# Fitting a nanobody to dTDP-4-dehydrorhamnose 3,5-epimerase

A protein surface that mixes charged and nonpolar groups poses an awkward chemical problem. A binder has to cover the nonpolar parts while giving the polar groups beside them something in exchange for the water they lose. The target here, a bacterial dTDP-4-dehydrorhamnose 3,5-epimerase, offers such a surface, with glutamates, an arginine, leucines and prolines spread over helices, strands and loops.

Target sequence: MNVRKTAIEGVLVFEPKVYPDVRGRFYEGWRANAYQEAGILDAFVQDNLSISKKNVLRGLHVHHRQGQMVSIIEGQVLDVVVDVRPHSPTFRQHLCFELSSDTPQQIYMPPGYAHGFYVRSEQAILHYKATRYYDPSEEEGIAWNDPTLAIAWPTGAPILSERDQGFLPLNA

Starting nanobody (VHH): QVQLQESGGGLVQAGGSLRLSCVASGRPLSTLINVWFRQAPGKERKFVAAIRGSRTAYAESVKGRFTISRDNAKNTVHLQMNSLKPEDTAVYYCHSQPIRGPAEYWGKGTQVTVSS

Predicted structure:
């Protein structure tokens, strides 16, 4: 398991070792001590799956009390994490990850960061582990196309839920 | 727990104006994100405009022609539609959502028809 820090404090990337053979490949999808040694002390208590078709964009969603570990089981997505903490030195900065089932990665974000993704493949299956049970009163939205964030999404016309379309930009 | 009722739709000639209203009960609109959507015949429902506090956003196709506003005393959101085009013909829906959580509230819609 390779672990690396990112330009946004608290956002970590985990890269499991992949073992290929003539049948395909094997890797550890979860290894609790790797995360604990990297400083993630909260237990992960809920696993979620999203199954999305091409051109879908989900986000941006903020969970104020829940950390998340995001990985891709199938397909290809552009995954985005935004620092929306008002007093952070990286406030309004974002990171983009090209997640593919061919090159497994796990992206950890603490509570209070914004997350979204865009589906490049015909289908994508995202798996994410949460450090707290889902609480709708703790989830907030930020516009996917916020001009201040200037996230370079692959299209200006993605497929969004009506709820996600109604989010407003983050501004100060 | 939130009920929304649209009014102000109708038939108007191209270049004309209409003002839509959405009256809410059950909760102050000032605590919600308020959105107008529209649905043309045979098409998907599309975003038009949103308001939260003093912050607004508009679909590119209506920017400069439509204005969303809120009257807190009447618990009402308005959509002022100027320079109307036949392409603006649709059922217009009032939508509200809390700042947090997945809840969504919808009105029944009001028809706007723009003749050439």
């Amino acid at each position: 398991m390779n672990v690396r820090k990112t330009a946004i404090e608290g956002v970590l990337v985990f890269e499991p070792k992949v073992y290929p053979d003539v049948r395909g490949r094997f890797y550890e999808g979860w290894r609790a001590n790797a995360y604990q040694e990297a400083g993630i002390l909260d237990a992960f208590v809920q696993d979620n799956l999203s199954i999305s078709k091409k051109n879908v964009l989900r986000g941006l969603h903020v969970h104020h009390r829940q950390g998340q570990m995001v990985s891709i089981i199938e397909g290809q997505v552009l995954d985005v994490v935004v620092d929306v903490r008002p007093h952070s030195p990286t406030f309004r900065q974002h990171l983009c990850f090209e997640l593919s089932s061919d090159t497994p990665q796990q992206i950890y974000m603490p509570p209070g960061y914004a997350h979204g993704f865009y589906v490049r493949s015909e289908q994508a299956i995202l798996h994410y582990k949460a450090t707290r049970y889902y609480d709708p009163s703790e989830e907030e939205g930020i516009a996917w196309n916020d001009p201040t964030l200037a996230i370079a999404w692959p299209t200006g016309a993605p497929i969004l839920s009506e709820r996600d379309q109604g989010f407003l930009p983050l501004n100060a | 727990q939130v009920q929304l009722q649209e009014s102000g739709g109708g038939l108007v000639q191209a270049g004309g104006s209409l003002r839509l209203s959405c009256v809410a009960s059950g909760r102050p609109l000032s605590t919600l994100i308020n959105v107008w959507f529209r649905q043309a015949p045979g098409k998907e429902r599309k975003f038009v405009a949103a308001i939260r506090g003093s912050r607004t956003a508009y679909a590119e196709s209506v920017k400069g022609r439509f204005t969303i506003s809120r009257d807190n005393a009447k618990n009402t959101v308005h959509l002022q539609m100027n320079s109307l085009k036949p392409e603006d013909t649709a059922v217009y829906y009032c939508h509200s959502q809390p700042i947090r959580g997945p809840a969504e509230y919808w009105g029944k819609g009001t028809q706007v028809t723009v003749s050439s």

Residues are numbered sequentially along each chain, not by an antibody convention. All structures, and all judgments of whether binding rises, falls or holds, are computed rather than measured.

Each mutant is made from the parent, meaning the best design so far, and compared with it. The starting nanobody has no reliably modelled position on the target, so there are no initial contacts to reason from.

## CDR3 and CDR2

I99L, in the binder's CDR3, is predicted to destabilize the complex. Leucine has the size and nonpolar character of isoleucine but branches one carbon farther from the backbone. Neither version docks convincingly, so no contact explains the difference, and I99 stays.

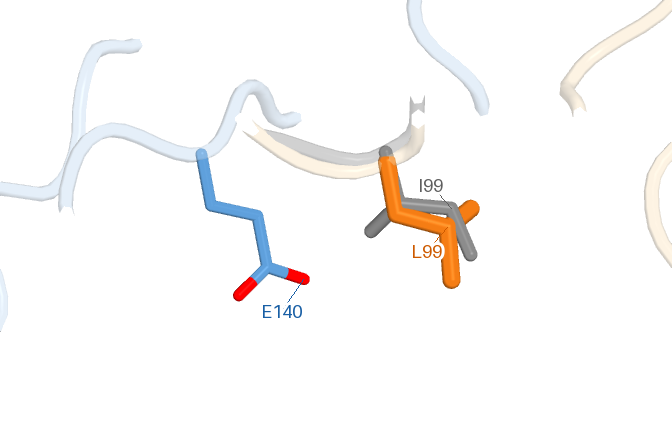
I99L near target E140, with the old side chain in gray, the new one in orange and target residues in blue. These views use one predicted model apiece and draw its polar contacts as dashes; the description keeps to bonds found in a majority of the models.

R55K, in CDR2, gives weaker predicted binding. The positive charge remains, but a compact amine replaces arginine's broad guanidinium group and offers fewer ways to hydrogen bond. With both placements uncertain, it is unclear whether that is the cause.

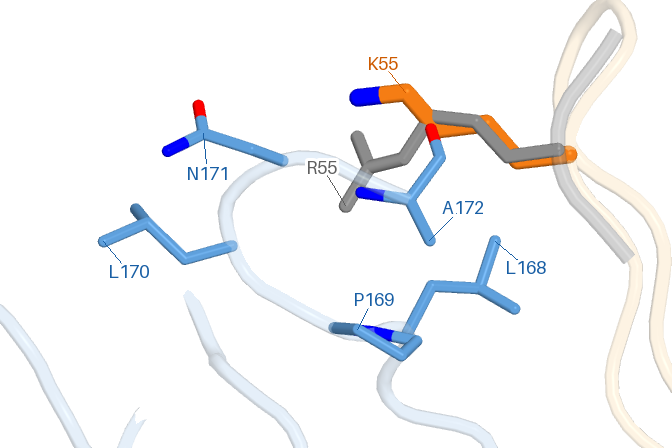
R55K with the target stretch from L168 to A172.

R100M, in CDR3, underperforms in silico. Methionine keeps a long, flexible side chain while giving up the charge and the hydrogen-bond donors. The mutant is as hard to place as the parent, which keeps its arginine.

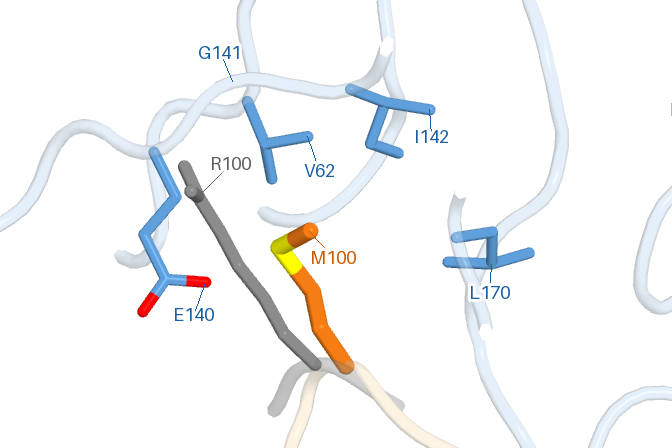
R100M with target V62, E140, G141, I142 and L170, the parent overlaid on the mutant's pose.

With G101L, one step along CDR3, predicted binding is weaker. Leucine adds bulk and restricts a backbone that glycine leaves unusually free. Either effect could matter, but there is no dependable model of the interface to tell them apart.

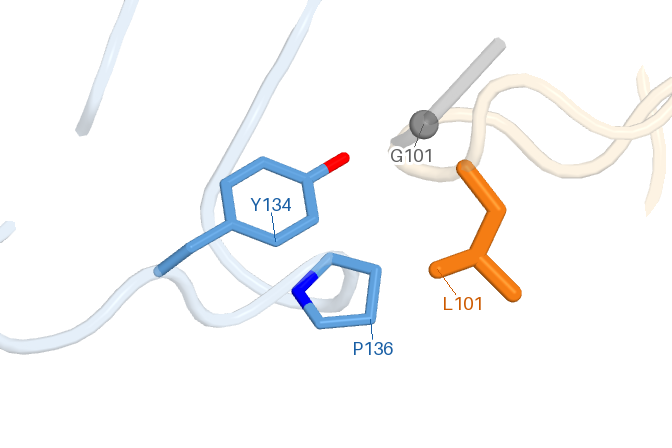
G101L with target Y134 and P136, the parent overlaid on the mutant's pose.

R55Q is predicted to destabilize the complex. Glutamine can still hydrogen bond, though it is shorter than arginine and neutral. The docking remains unresolved, but since both a charged and a neutral substitute trail R55, charge alone seems not to account for the preference.

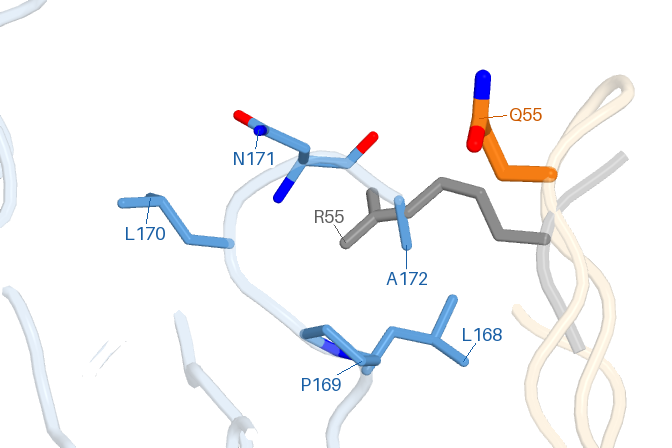
R55Q alongside target L168, P169, L170, N171 and A172.

## CDR1 and its fellow loops

I33Y, in the binder's CDR1, underperforms the parent in silico. It replaces a branched aliphatic side chain with a larger aromatic ring tipped by a hydroxyl. No trustworthy arrangement emerges, so the result cannot be traced to any target residue.

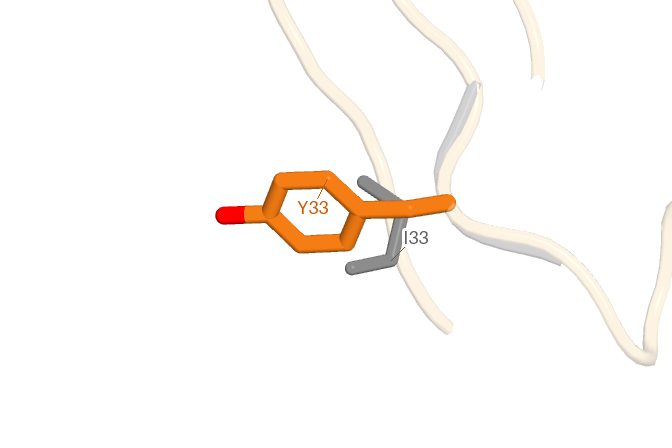
I33Y, with the parent overlaid on the mutant's pose and no target residue near enough to draw.

For R100L, in CDR3, predicted binding is weaker. Like methionine, leucine makes this position nonpolar. The pair of results hints that arginine's charge or hydrogen bonding is useful, although none of these models shows reliably what it would meet.

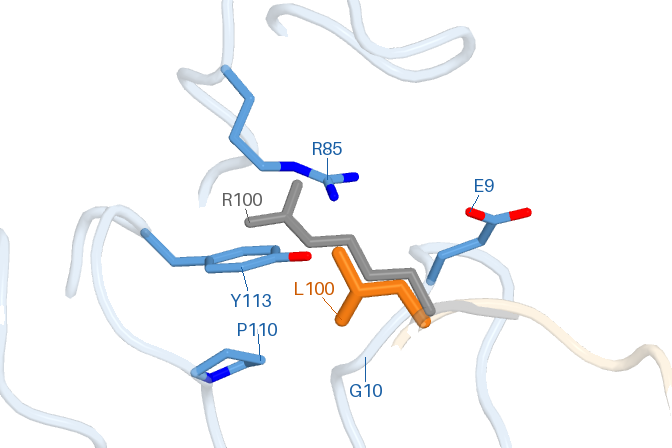
R100L with target E9, G10, R85, P110 and Y113, the parent overlaid on the mutant's pose.

R52N, in CDR2, is predicted to destabilize the complex. A long, positive side chain becomes a short, neutral amide. Where the nanobody sits is doubtful both before and after, leaving no structural explanation, and R52 is retained.

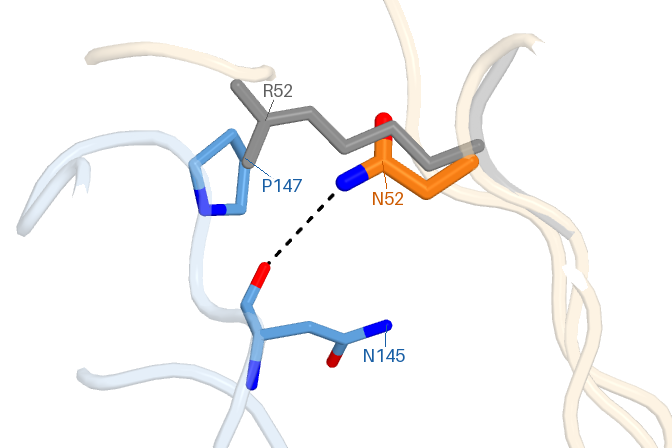
R52N with target N145 and P147, the parent overlaid on the mutant's pose.

G101S, in CDR3, also underperforms in silico. Serine is a much smaller addition than leucine, so the two results together may reflect a need for glycine's flexibility or its lack of a side chain. Without a settled binding geometry, this is conjecture.

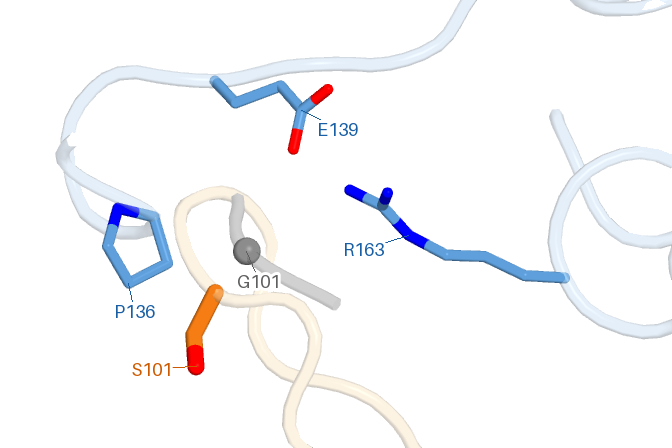
G101S near target P136, E139 and R163.

I33L gives weaker predicted binding. This swap changes the branching of the CDR1 side chain and leaves it just as hydrophobic. The nanobody still finds no well-defined place on the target, and the starting sequence remains the parent.

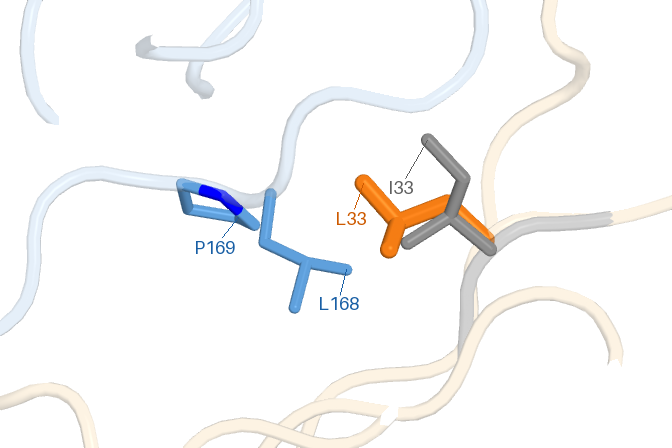
I33L with target L168 and P169, the parent overlaid on the mutant's pose.

I33N is predicted to stabilize the complex greatly. Where the parent has no reliable placement, the mutant has a defined one, with binder N33 resting against target L168. That contact alone hardly explains so large a gain, since isoleucine or leucine could also lie against a leucine. A plausible inference is that the spot suits a small polar side chain better than the more hydrophobic, bulkier I, L and Y. The mutant becomes the parent.

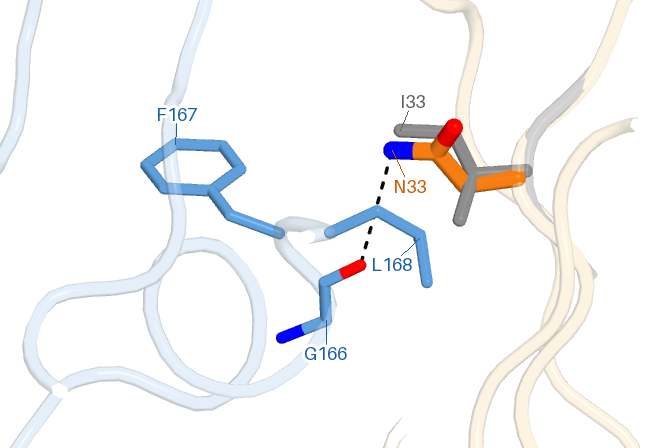
I33N beside target G166, F167 and L168.

## Charged positions 52 and 104

R52K, in CDR2, makes predicted binding far weaker. In the parent, binder R52 forms a salt bridge with target E140 and also lies against target L168. With lysine, the nanobody can no longer be placed with confidence. Since the charge is preserved, the likely loss is geometric: arginine reaches farther, and its flat guanidinium can pair with a carboxylate while lying along a nonpolar neighbor. R52 stays.

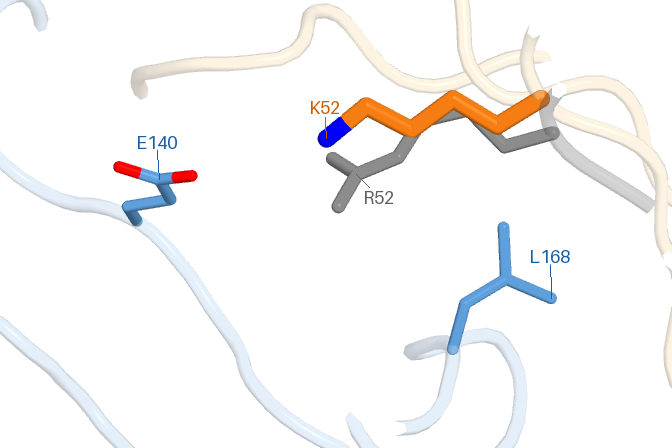
R52K with target E140 and L168.

E104Q, in CDR3, outperforms the parent in silico. Binder E104 rests against target R163, but it also brings its negative charge close to target E162. Glutamine, of almost the same shape, keeps the contact with R163 and removes the like-charge pairing, which probably accounts for the gain. A glutamate next to an arginine can look well placed until its other neighbors are considered. The mutation is carried forward, making the parent I33N+E104Q.

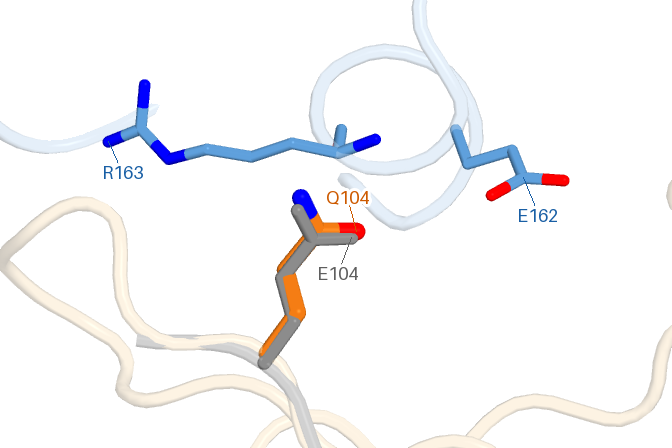
E104Q next to target E162 and R163.

R52D is predicted to destabilize the complex severely. The parent's salt bridge to target E140 and its contact with L168 give way to a model with no dependable docking. Aspartate is short and negative, so it would be expected to repel E140 if the loop stayed in place. Yet lysine also fares badly, and asparagine trailed in the starting background, which suggests that this position needs arginine's shape as well as its charge. The parent is unchanged.

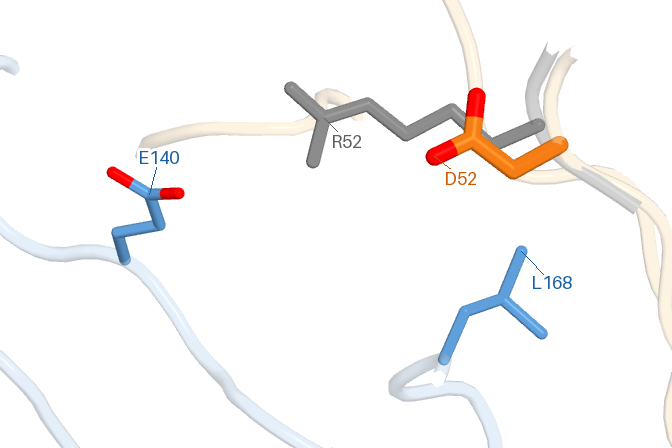
R52D with target E140 and L168.

## CDR3 and CDR1 around target R163 and G166

With P102N, in CDR3, predicted binding is stronger. Binder P102 lies against target P136 and R163. Asparagine keeps the R163 contact, gives up the one with P136 and gains a hydrogen bond to target Y134. Nearby, binder R100 stops packing against target E140. The new hydrogen bond plausibly outweighs these losses, though removing the proline ring may also let the loop relax. The parent is now I33N+P102N+E104Q.

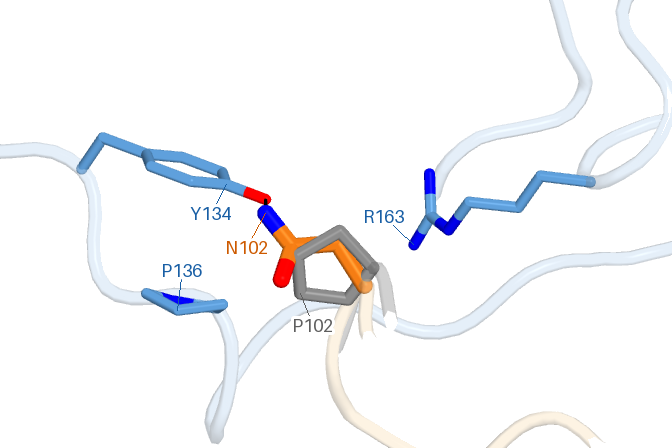
P102N among target Y134, P136 and R163.

Q97W, also in CDR3, underperforms by a wide margin in silico. Binder Q97 hydrogen bonds to the backbone of target R163 and fits against both R163 and G166. With tryptophan, the model loses its well-defined arrangement. The rigid indole probably needs more room than is available so close to the target's main chain, and it is unlikely to reproduce the amide's hydrogen bond. Q97 is kept.

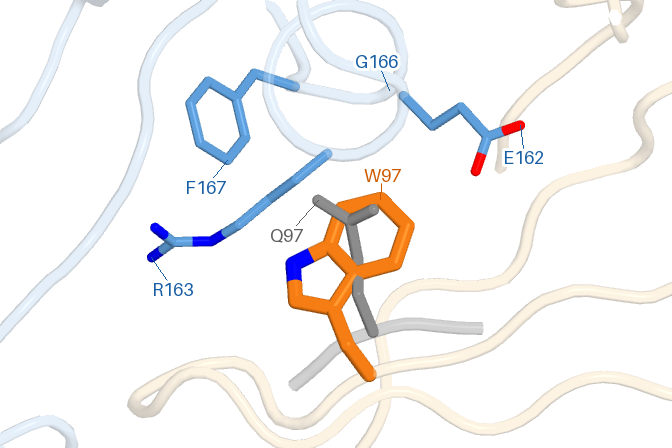
Q97W with target E162, R163, G166 and F167.

N33H, in CDR1, leaves predicted binding much weaker. In the current parent, binder N33 hydrogen bonds to the backbone of target G166 as well as resting on L168. Histidine only grazes those residues, and the effect spreads to CDR3, where binder Q97 loses its packing against target G166 and binder I99 its packing against target E140. Polarity alone is evidently not enough. Taken with I, L and Y, this suggests that the position needs a compact group able to meet the target's backbone. N33 stays.

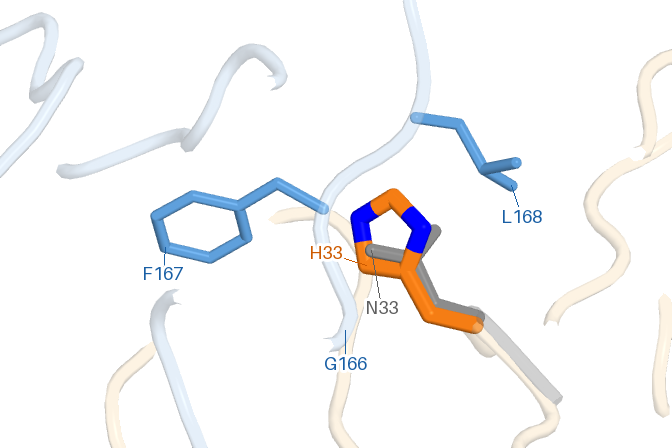
N33H beside target G166, F167 and L168.

## The whole interface

The best design is I33N+P102N+E104Q. It far outperforms the starting nanobody in silico, and its interface is modelled with confidence. The largest of the three steps is I33N.

Final nanobody: QVQLQESGGGLVQAGGSLRLSCVASGRPLSTLNNVWFRQAPGKERKFVAAIRGSRTAYAESVKGRFTISRDNAKNTVHLQMNSLKPEDTAVYYCHSQPIRGNAQYWGKGTQVTVSS

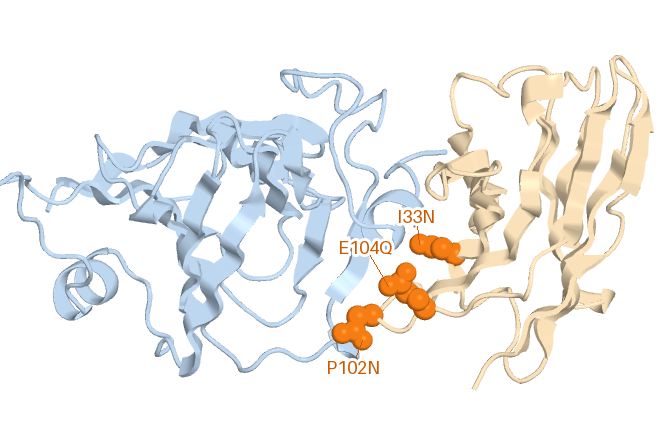
The final complex, with the target in pale blue, the binder in pale orange and the side chains that differ from the start as orange spheres.

The predictions favor compact amides where the binder meets the target's backbone. Binder N33 bonds to the main chain of target G166, and binder Q97 to that of R163. Hydrophobic or ring-bearing side chains at 33, and tryptophan at 97, are best avoided.

For target E140, the models favor arginine. Binder R52 forms a salt bridge with it while covering target L168, and even lysine is a poor substitute. In the final model, binder R100 also pairs with E140 and hydrogen bonds to target H64, while I99 packs against E140. Binder G101 makes backbone hydrogen bonds with target P136, E139 and R163, and binder R55 bonds to the backbone of target P169 and L170. These contacts fit the preference for the original residues at 55, 99, 100 and 101, though those positions were varied only while the docking was uncertain.

Around target R163, the predictions favor neutral polar side chains: asparagine at binder position 102, within reach of target Y134, and glutamine at 104, where a negative charge would sit close to target E162. The framework completes the modelled interface, with binder R45 forming a salt bridge to E162 and F37, F47 and W106 covering target E162 and Q165, although none of these was mutated.

Overall, the predictions favor a binder that offers amides to the target's backbone and arginines to its carboxylates, and that keeps bulky rings away from target G166 and acidic side chains away from target E140 and E162.